# Editing a nanobody against a DUF4019 protein

The target is a DUF4019 domain-containing protein from an unclassified Pseudoxanthomonas.

Target sequence: MAAMRFIKAIERGQHGVLWDAASDAIRTSTPRDLFISSLAHRHHVLGRGLGRRWTAVRVDQPVRADRLPGTYALLEFSVSFGEGARHREMVTLRREEQGIWRLAGYGIRAA

Starting nanobody, numbered sequentially along the chain: QVQLQESGGGLVQAGGSLRLSCAASGNTSGIFLMGWYRQAPGKEREFVAAITYSGLTGYADSVKGRFTISRDNAKNTVYLQMNSLKPEDTAVYYCASDIGMYWGQGTQVTVSS

In silico complex, binder last:
Amino acid sequence: MAAMRFIKAIERGQHGVLWDAASDAIRTSTPRDLFISSLAHRHHVLGRGLGRRWTAVRVDQPVRADRLPGTYALLEFSVSFGEGARHREMVTLRREEQGIWRLAGYGIRAA
Amino acid sequence: QVQLQESGGGLVQAGGSLRLSCAASGNTSGIFLMGWYRQAPGKEREFVAAITYSGLTGYADSVKGRFTISRDNAKNTVYLQMNSLKPEDTAVYYCASDIGMYWGQGTQVTVSS
């Protein structure tokens, strides 16, 4: 699953490679150095996820002026970090030309 | 579910200043990046400024030295201080949280000559 590949790359600190391979939705809106530093901060605070379960998927074509057009998939996971409570980890993918799904967003929240 | 609410937009003369605010509400624990983007009529959305939870900032070249982003983590609020405004800064300004996950509805900034 493409979303798990991206999550594992985040956890391994491969953030520059992630930006280089990301959707235009990220590369045109998030400077590379801020993308890298924000994910490094996430990794420093949370560490590696445990007991990750895929809990939801939704595919849509949002019509918003503040977002590149396209087909988006939102994937949600339940996960814990260290001895802490469960979190909701969210990955957005955008379908690029040739049907390839690329990283278009990432977020994490307490459950 | 995070809701982002922008405020502080308006009409200002060139050379003037405005301060935008963006308050995050709902499930805000763990937000690690917040930022501002803008979209002028007929143009694509562009990056303006962003700030990490730890306070590291970044700016578009077109606003460096004129705009300052800051963050109050206790209030889950980011601010954009905009000084020396130019007509080219006229746009709808959008707040965003995390990497492309949540967006506000936008606040209009209009800079007249």
């Amino acid at each position: 699953m493409a979303a798990m590949r991206f999550i594992k790359a985040i956890e391994r600190g491969q953030h520059g490679v992630l930006w280089d391979a990301a959707s235009d939705a990220i590369r045109t809106s998030t400077p590379r150095d801020l993308f890298i530093s924000s994910l490094a901060h996430r990794h420093h605070v949370l560490g590696r996820g445990l007991g990750r379960r895929w809990t939801a998927v939704r595919v849509d074509q949002p019509v918003r002026a503040d977002r590149l057009p396209g087909t988006y998939a939102l994937l949600e996971f339940s996960v814990s970090f260290g001895e802490g409570a469960r979190h909701r980890e969210m990955v957005t993918l955008r379908r690029e030309e040739q049907g390839i799904w690329r990283l278009a967003g990432y977020g994490i929240r307490a459950a | 579910q995070v809701q982002l609410q922008e405020s502080g937009g308006g009409l200002v003369q060139a050379g003037g200043s405005l301060r935008l605010s963006c308050a995050a509400s709902g499930n805000t624990s763990g937000i690690f990046l917040m930022g501002w983007y803008r979209q002028a009529p007929g143009k694509e959305r562009e990056f303006v400024a962003a700030i990490t939870y730890s306070g590291l900032t970044g700016y578009a070249d077109s606003v460096k030295g004129r705009f300052t982003i800051s963050r109050d983590n206790a209030k889950n609020t980011v601010y954009l201080q905009m000084n020396s405004l130019k007509p080219e800064d006229t746009a709808v300004y959008y707040c965003a949280s995390d990497i492309g996950m949540y967006w506000g509805q936008g606040t209009q900034v209009t800079v007249s000559s």

The structures and binding outcomes here are computed predictions, with no affinity measurements behind them.

## CDR1 and the target's C-terminal end

What happens when the binder's asparagine 27 goes to lysine and glycine 30 to isoleucine?

Prediction: binding improves greatly, and this design becomes the incumbent. Asn27 hydrogen-bonded to target Arg109 and Ala110, whereas Lys27 rests against Ala111 and bonds to its backbone. Ile30, like the glycine, only grazes the target, while binder Phe32 shifts toward target His41 and Val45. The loop may sit better overall, but neither edit can be credited alone.

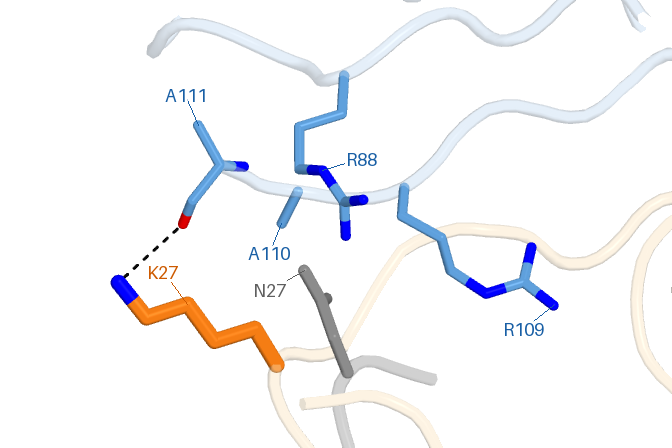
Asparagine 27 to lysine, with the old side chain gray, the new one orange, and target Arg88, Arg109, Ala110 and Ala111 blue. Only one of the repeated predictions is pictured each time, with dashes for its possible hydrogen bonds; the discussion ignores those that don't recur across predictions.

## CDR2 and the target helix

How does tyrosine 53 to lysine fare in CDR2?

Prediction: binding is essentially unchanged, so the incumbent stays. Both side chains lie against target His41, suggesting that lysine's long carbon stem can stand in for the ring.

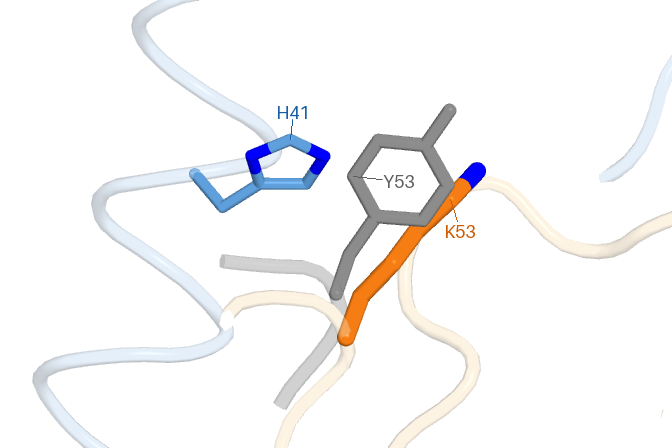
Tyrosine 53 to lysine, beside target His41.

What about threonine 52 to serine together with tyrosine 53 to arginine?

Prediction: the pair severely impairs binding and is dropped. Thr52 sat against target Leu34 and Ser38, but serine, a methyl group smaller, merely brushes Ser37. Arg53 keeps the His41 contact. Lost packing is a plausible cause, though arginine may share the blame.

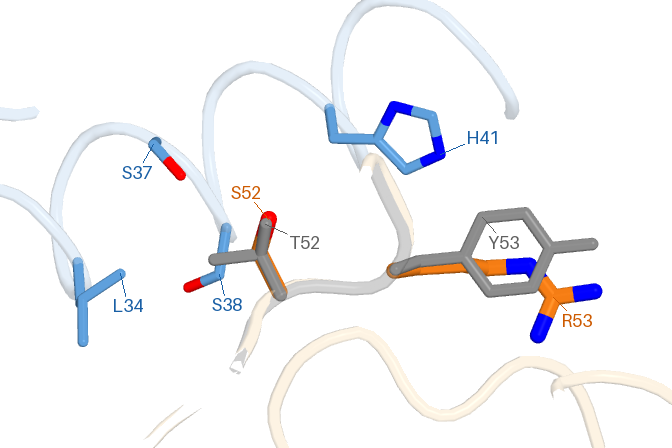
Threonine 52 to serine and tyrosine 53 to arginine, with target Leu34, Ser37, Ser38 and His41.

## CDR3 and the target's strands

What does methionine 101 to isoleucine do?

Prediction: it improves binding and joins the incumbent. Both residues press on target Met90, Gly105 and Tyr106, but the stiffer, branched isoleucine may suit this strand surface better. Nearby, binder Tyr102 gains a hydrogen bond to target Arg88.

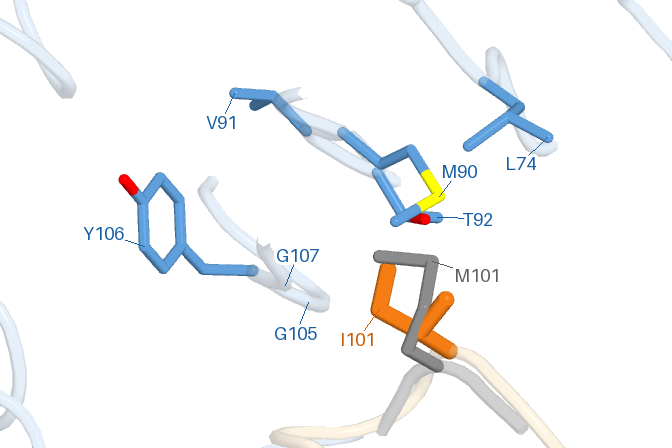
Methionine 101 to isoleucine, near target Met90, Gly105 and Tyr106.

And leucine 33 to arginine in CDR1, combined with isoleucine 101 to threonine?

Prediction: binding is badly impaired, and neither edit is kept. The complex cannot be modelled with confidence, so there are no new contacts to interpret. Leu33 lightly touched target Thr30, Leu34 and Ser38, and Ile101 covered Met90. Making either position polar could be costly.

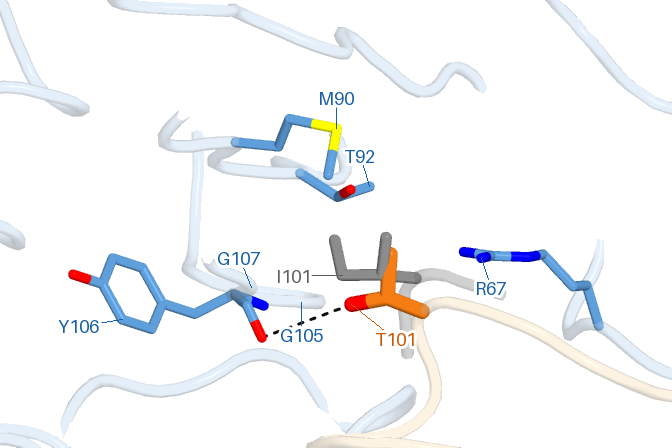
Isoleucine 101 to threonine, with target Met90, Thr92, Gly105 and Tyr106.

## CDR1 and CDR2 along the helix

What follows from phenylalanine 32 to glutamate in CDR1?

Prediction: this impairs binding, and phenylalanine stays. The ring spanned target Ser38, His41, Arg42, Val45, Leu46 and Ile108. Glutamate adds a hydrogen bond to His41 but loses Val45, Leu46 and Ile108, apparently a poor trade for that hydrophobic patch.

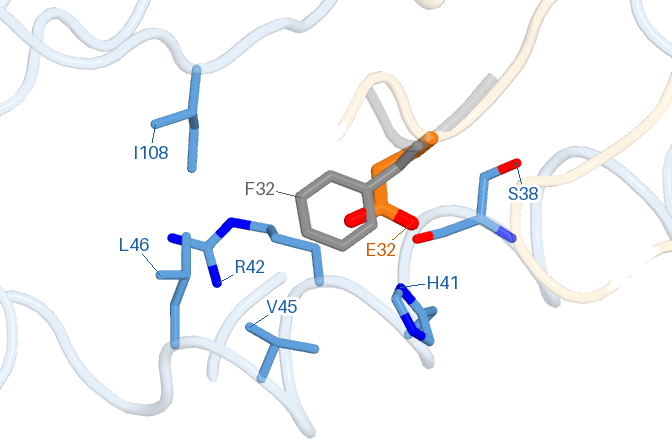
Phenylalanine 32 to glutamate, among target Ser38, His41, Arg42, Val45, Leu46 and Ile108.

How does the interface respond to threonine 52 to leucine?

Prediction: binding is greatly impaired, leaving the incumbent in place. Threonine rested on target Leu34, while leucine meets Ser37 and Ser38 instead, and binder Leu56 also loses Leu34. With the earlier serine design, this hints that threonine's particular shape matters.

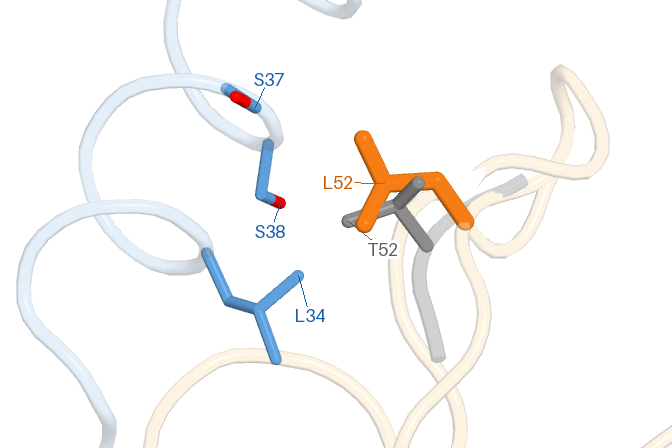
Threonine 52 to leucine, by target Leu34, Ser37 and Ser38.

What comes of glycine 58 to isoleucine, also in CDR2?

Prediction: it sharply impairs binding and is discarded. Glycine skimmed target Leu34, and isoleucine does little more, brushing Leu34 and Ser37. Meanwhile, binder Thr52 and Tyr53 lose their packing on Leu34 and His41, so the added bulk may displace the loop.

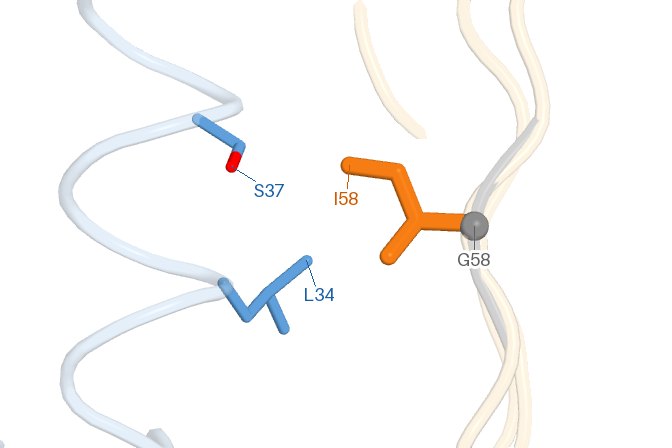
Glycine 58 to isoleucine, near target Leu34 and Ser37, with the old binder laid onto the new pose.

What is the effect of phenylalanine 32 to tyrosine?

Prediction: binding is heavily impaired, so the edit is left behind. Tyrosine holds target His41 and Arg42 but gives up Ser38, Val45, Leu46 and Ile108, and binder Tyr102 loses its bond to target Arg88. In this design, the hydroxyl-bearing ring seems to settle away from the hydrophobic patch.

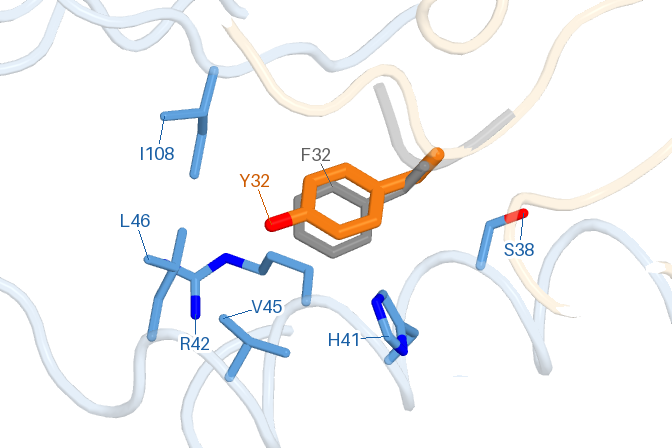
Phenylalanine 32 to tyrosine, with target Ser38, His41, Arg42, Val45, Leu46 and Ile108.

Where does isoleucine 30 to valine, paired with serine 54 to proline, lead?

Prediction: together they impair binding and are not retained. Val30 remains at the margin, grazing target Ile108 and Arg109 rather than Val45 and Ile108. Pro54 sits more firmly on target His41 than serine did, but binder Phe32 loses target Ile108. Either edit could be responsible.

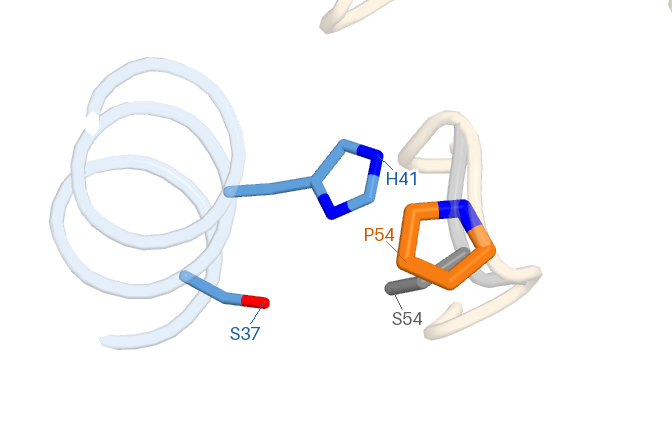
Serine 54 to proline, next to target Ser37 and His41.

## CDR3 between helix and strand

What changes with glycine 100 to asparagine?

Prediction: binding improves, giving a new incumbent. Glycine made only glancing contact with target Thr92, Ala104 and Gly105. Asparagine hydrogen-bonds to target Ser29 and to the backbones of Ala25 and Ala104. Its compact amide appears well suited to bridging helix and strand.

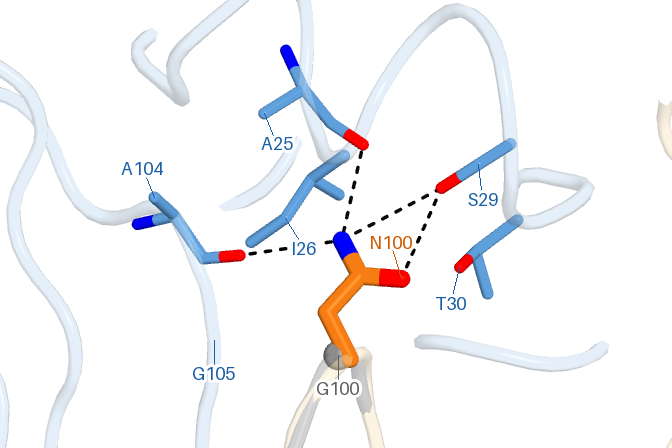
Glycine 100 to asparagine, among target Ala25, Ser29, Ala104 and Gly105.

## Around the target's Leu34

How does alanine 50 to threonine play out in CDR2?

Prediction: the edit impairs binding, and alanine remains. Threonine turns a faint contact with target Leu34 into packing on Pro31 and Leu34. However, the salt bridge from binder Arg45 to target Asp66 disappears, as does binder Phe32's contact with target Ile108. Filling this space may nudge the whole nanobody.

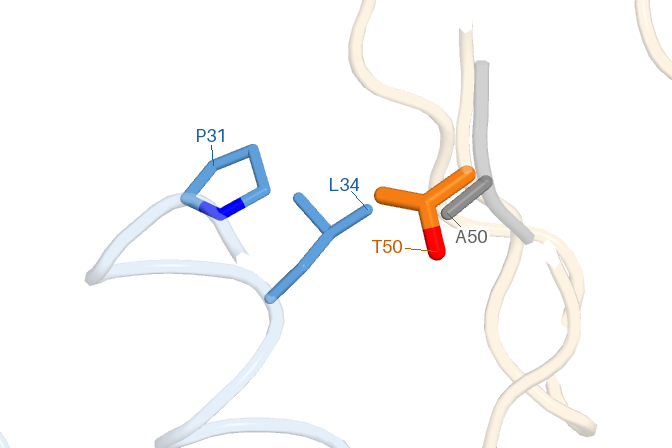
Alanine 50 to threonine, beside target Pro31 and Leu34.

What if leucine 33 goes to serine?

Prediction: binding is greatly impaired, and the incumbent stands. Leucine now lies against target Leu34, whereas serine only skims Ser38, and binder Thr52 loses Leu34 too. A hydrophobic side chain is probably preferred here, which would also fit the earlier design containing Arg33.

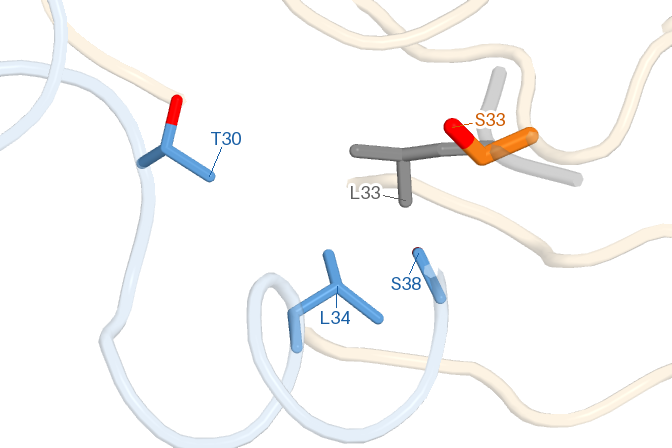
Leucine 33 to serine, with target Thr30, Leu34 and Ser38.

## The CDR3 and CDR1 loops

What does asparagine 100 to tryptophan bring?

Prediction: it severely impairs binding, so asparagine is kept. Tryptophan leans on and hydrogen-bonds to target Thr30, but forfeits the bonds to target Ala25, Ser29 and Ala104. The indole is probably too large for the site the amide occupied.

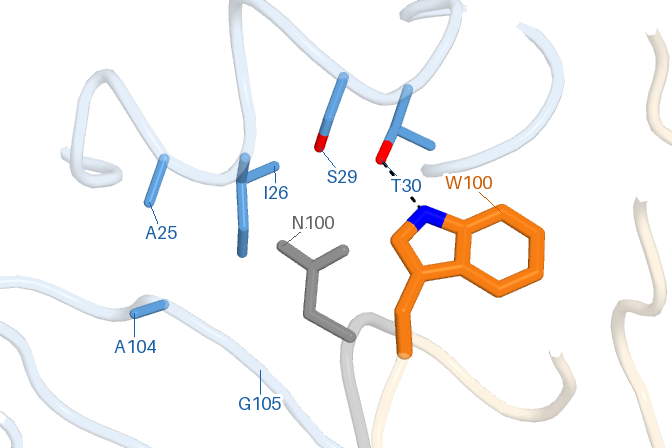
Asparagine 100 to tryptophan, near target Ala25, Ser29, Thr30 and Ala104.

How does phenylalanine 32 to tyrosine behave with Asn100 in the binder?

Prediction: binding stays about level, and the incumbent keeps phenylalanine. This time tyrosine retains target Ser38, His41, Arg42 and Ile108, losing Val45. Holding more of the patch may explain the milder outcome, though the contacts do not show why a distant edit would allow it.

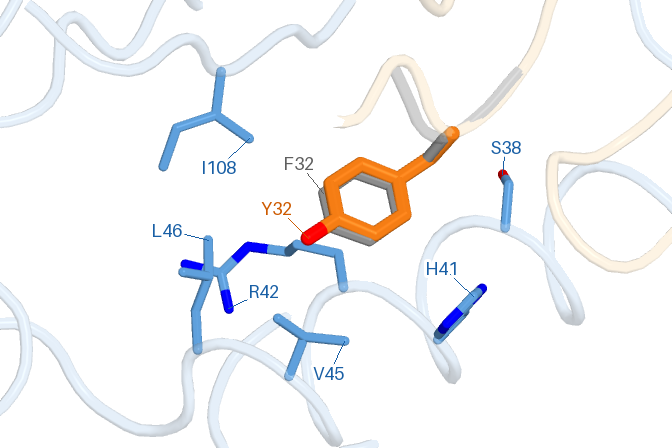
Phenylalanine 32 to tyrosine, amid target Ser38, His41, Arg42, Val45 and Ile108.

And isoleucine 30 to phenylalanine?

Prediction: binding is impaired, and isoleucine stays. Where isoleucine brushed target Val45 and Ile108, the ring lies against Val45, Leu46 and His87, and its backbone bonds to Arg109. Yet binder Phe32 loses target Ile108 and binder Leu33 loses target Leu34, so the new contacts may come at the expense of the rest of CDR1.

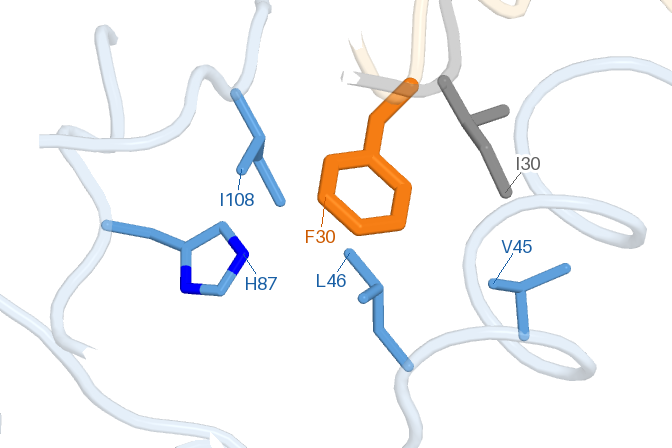
Isoleucine 30 to phenylalanine, with target Val45, Leu46, His87 and Ile108.

## What this target wants

The best design carries Lys27, Ile30, Asn100 and Ile101. Its interface is modelled with confidence, and it is predicted to bind far better than the starting nanobody.

Final sequence: QVQLQESGGGLVQAGGSLRLSCAASGKTSIIFLMGWYRQAPGKEREFVAAITYSGLTGYADSVKGRFTISRDNAKNTVYLQMNSLKPEDTAVYYCASDINIYWGQGTQVTVSS

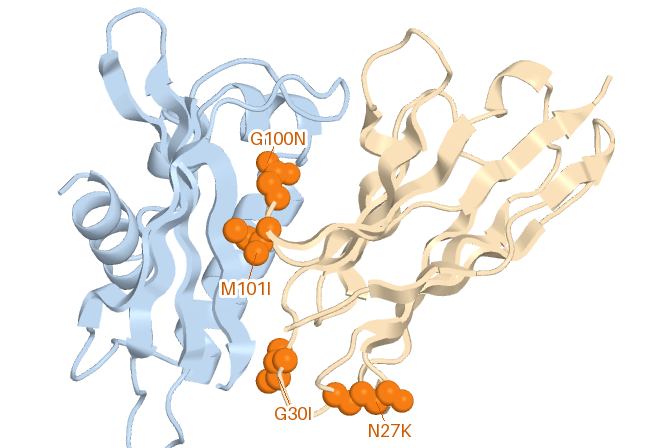
The final complex, with the target pale blue, the binder pale orange and side chains that differ from the start as orange spheres.

In CDR3, the predictions favor a compact hydrogen-bonding side chain at binder position 100 and a branched hydrophobic one at 101. These sit among positions that were never edited: binder Asp98 forms a salt bridge with target Arg109, Ile99 pairs backbones with target Tyr106, and Tyr102 covers target Met90.

In CDR1, they favor Lys27 and Ile30 as a pair, phenylalanine at 32 against target His41, Val45 and Ile108, and leucine at 33 against target Leu34. Tyrosine at 32 is tolerated in only one background. In CDR2, they favor threonine at 52 and small residues at 50 and 58, while 53 accepts tyrosine or lysine.

The predictions argue against glutamate at 32, serine at 33, and extra bulk at 30, 50, 52 or 58 or a large ring at 100. A new contact is no guarantee of a better design, especially when its neighbors lose theirs.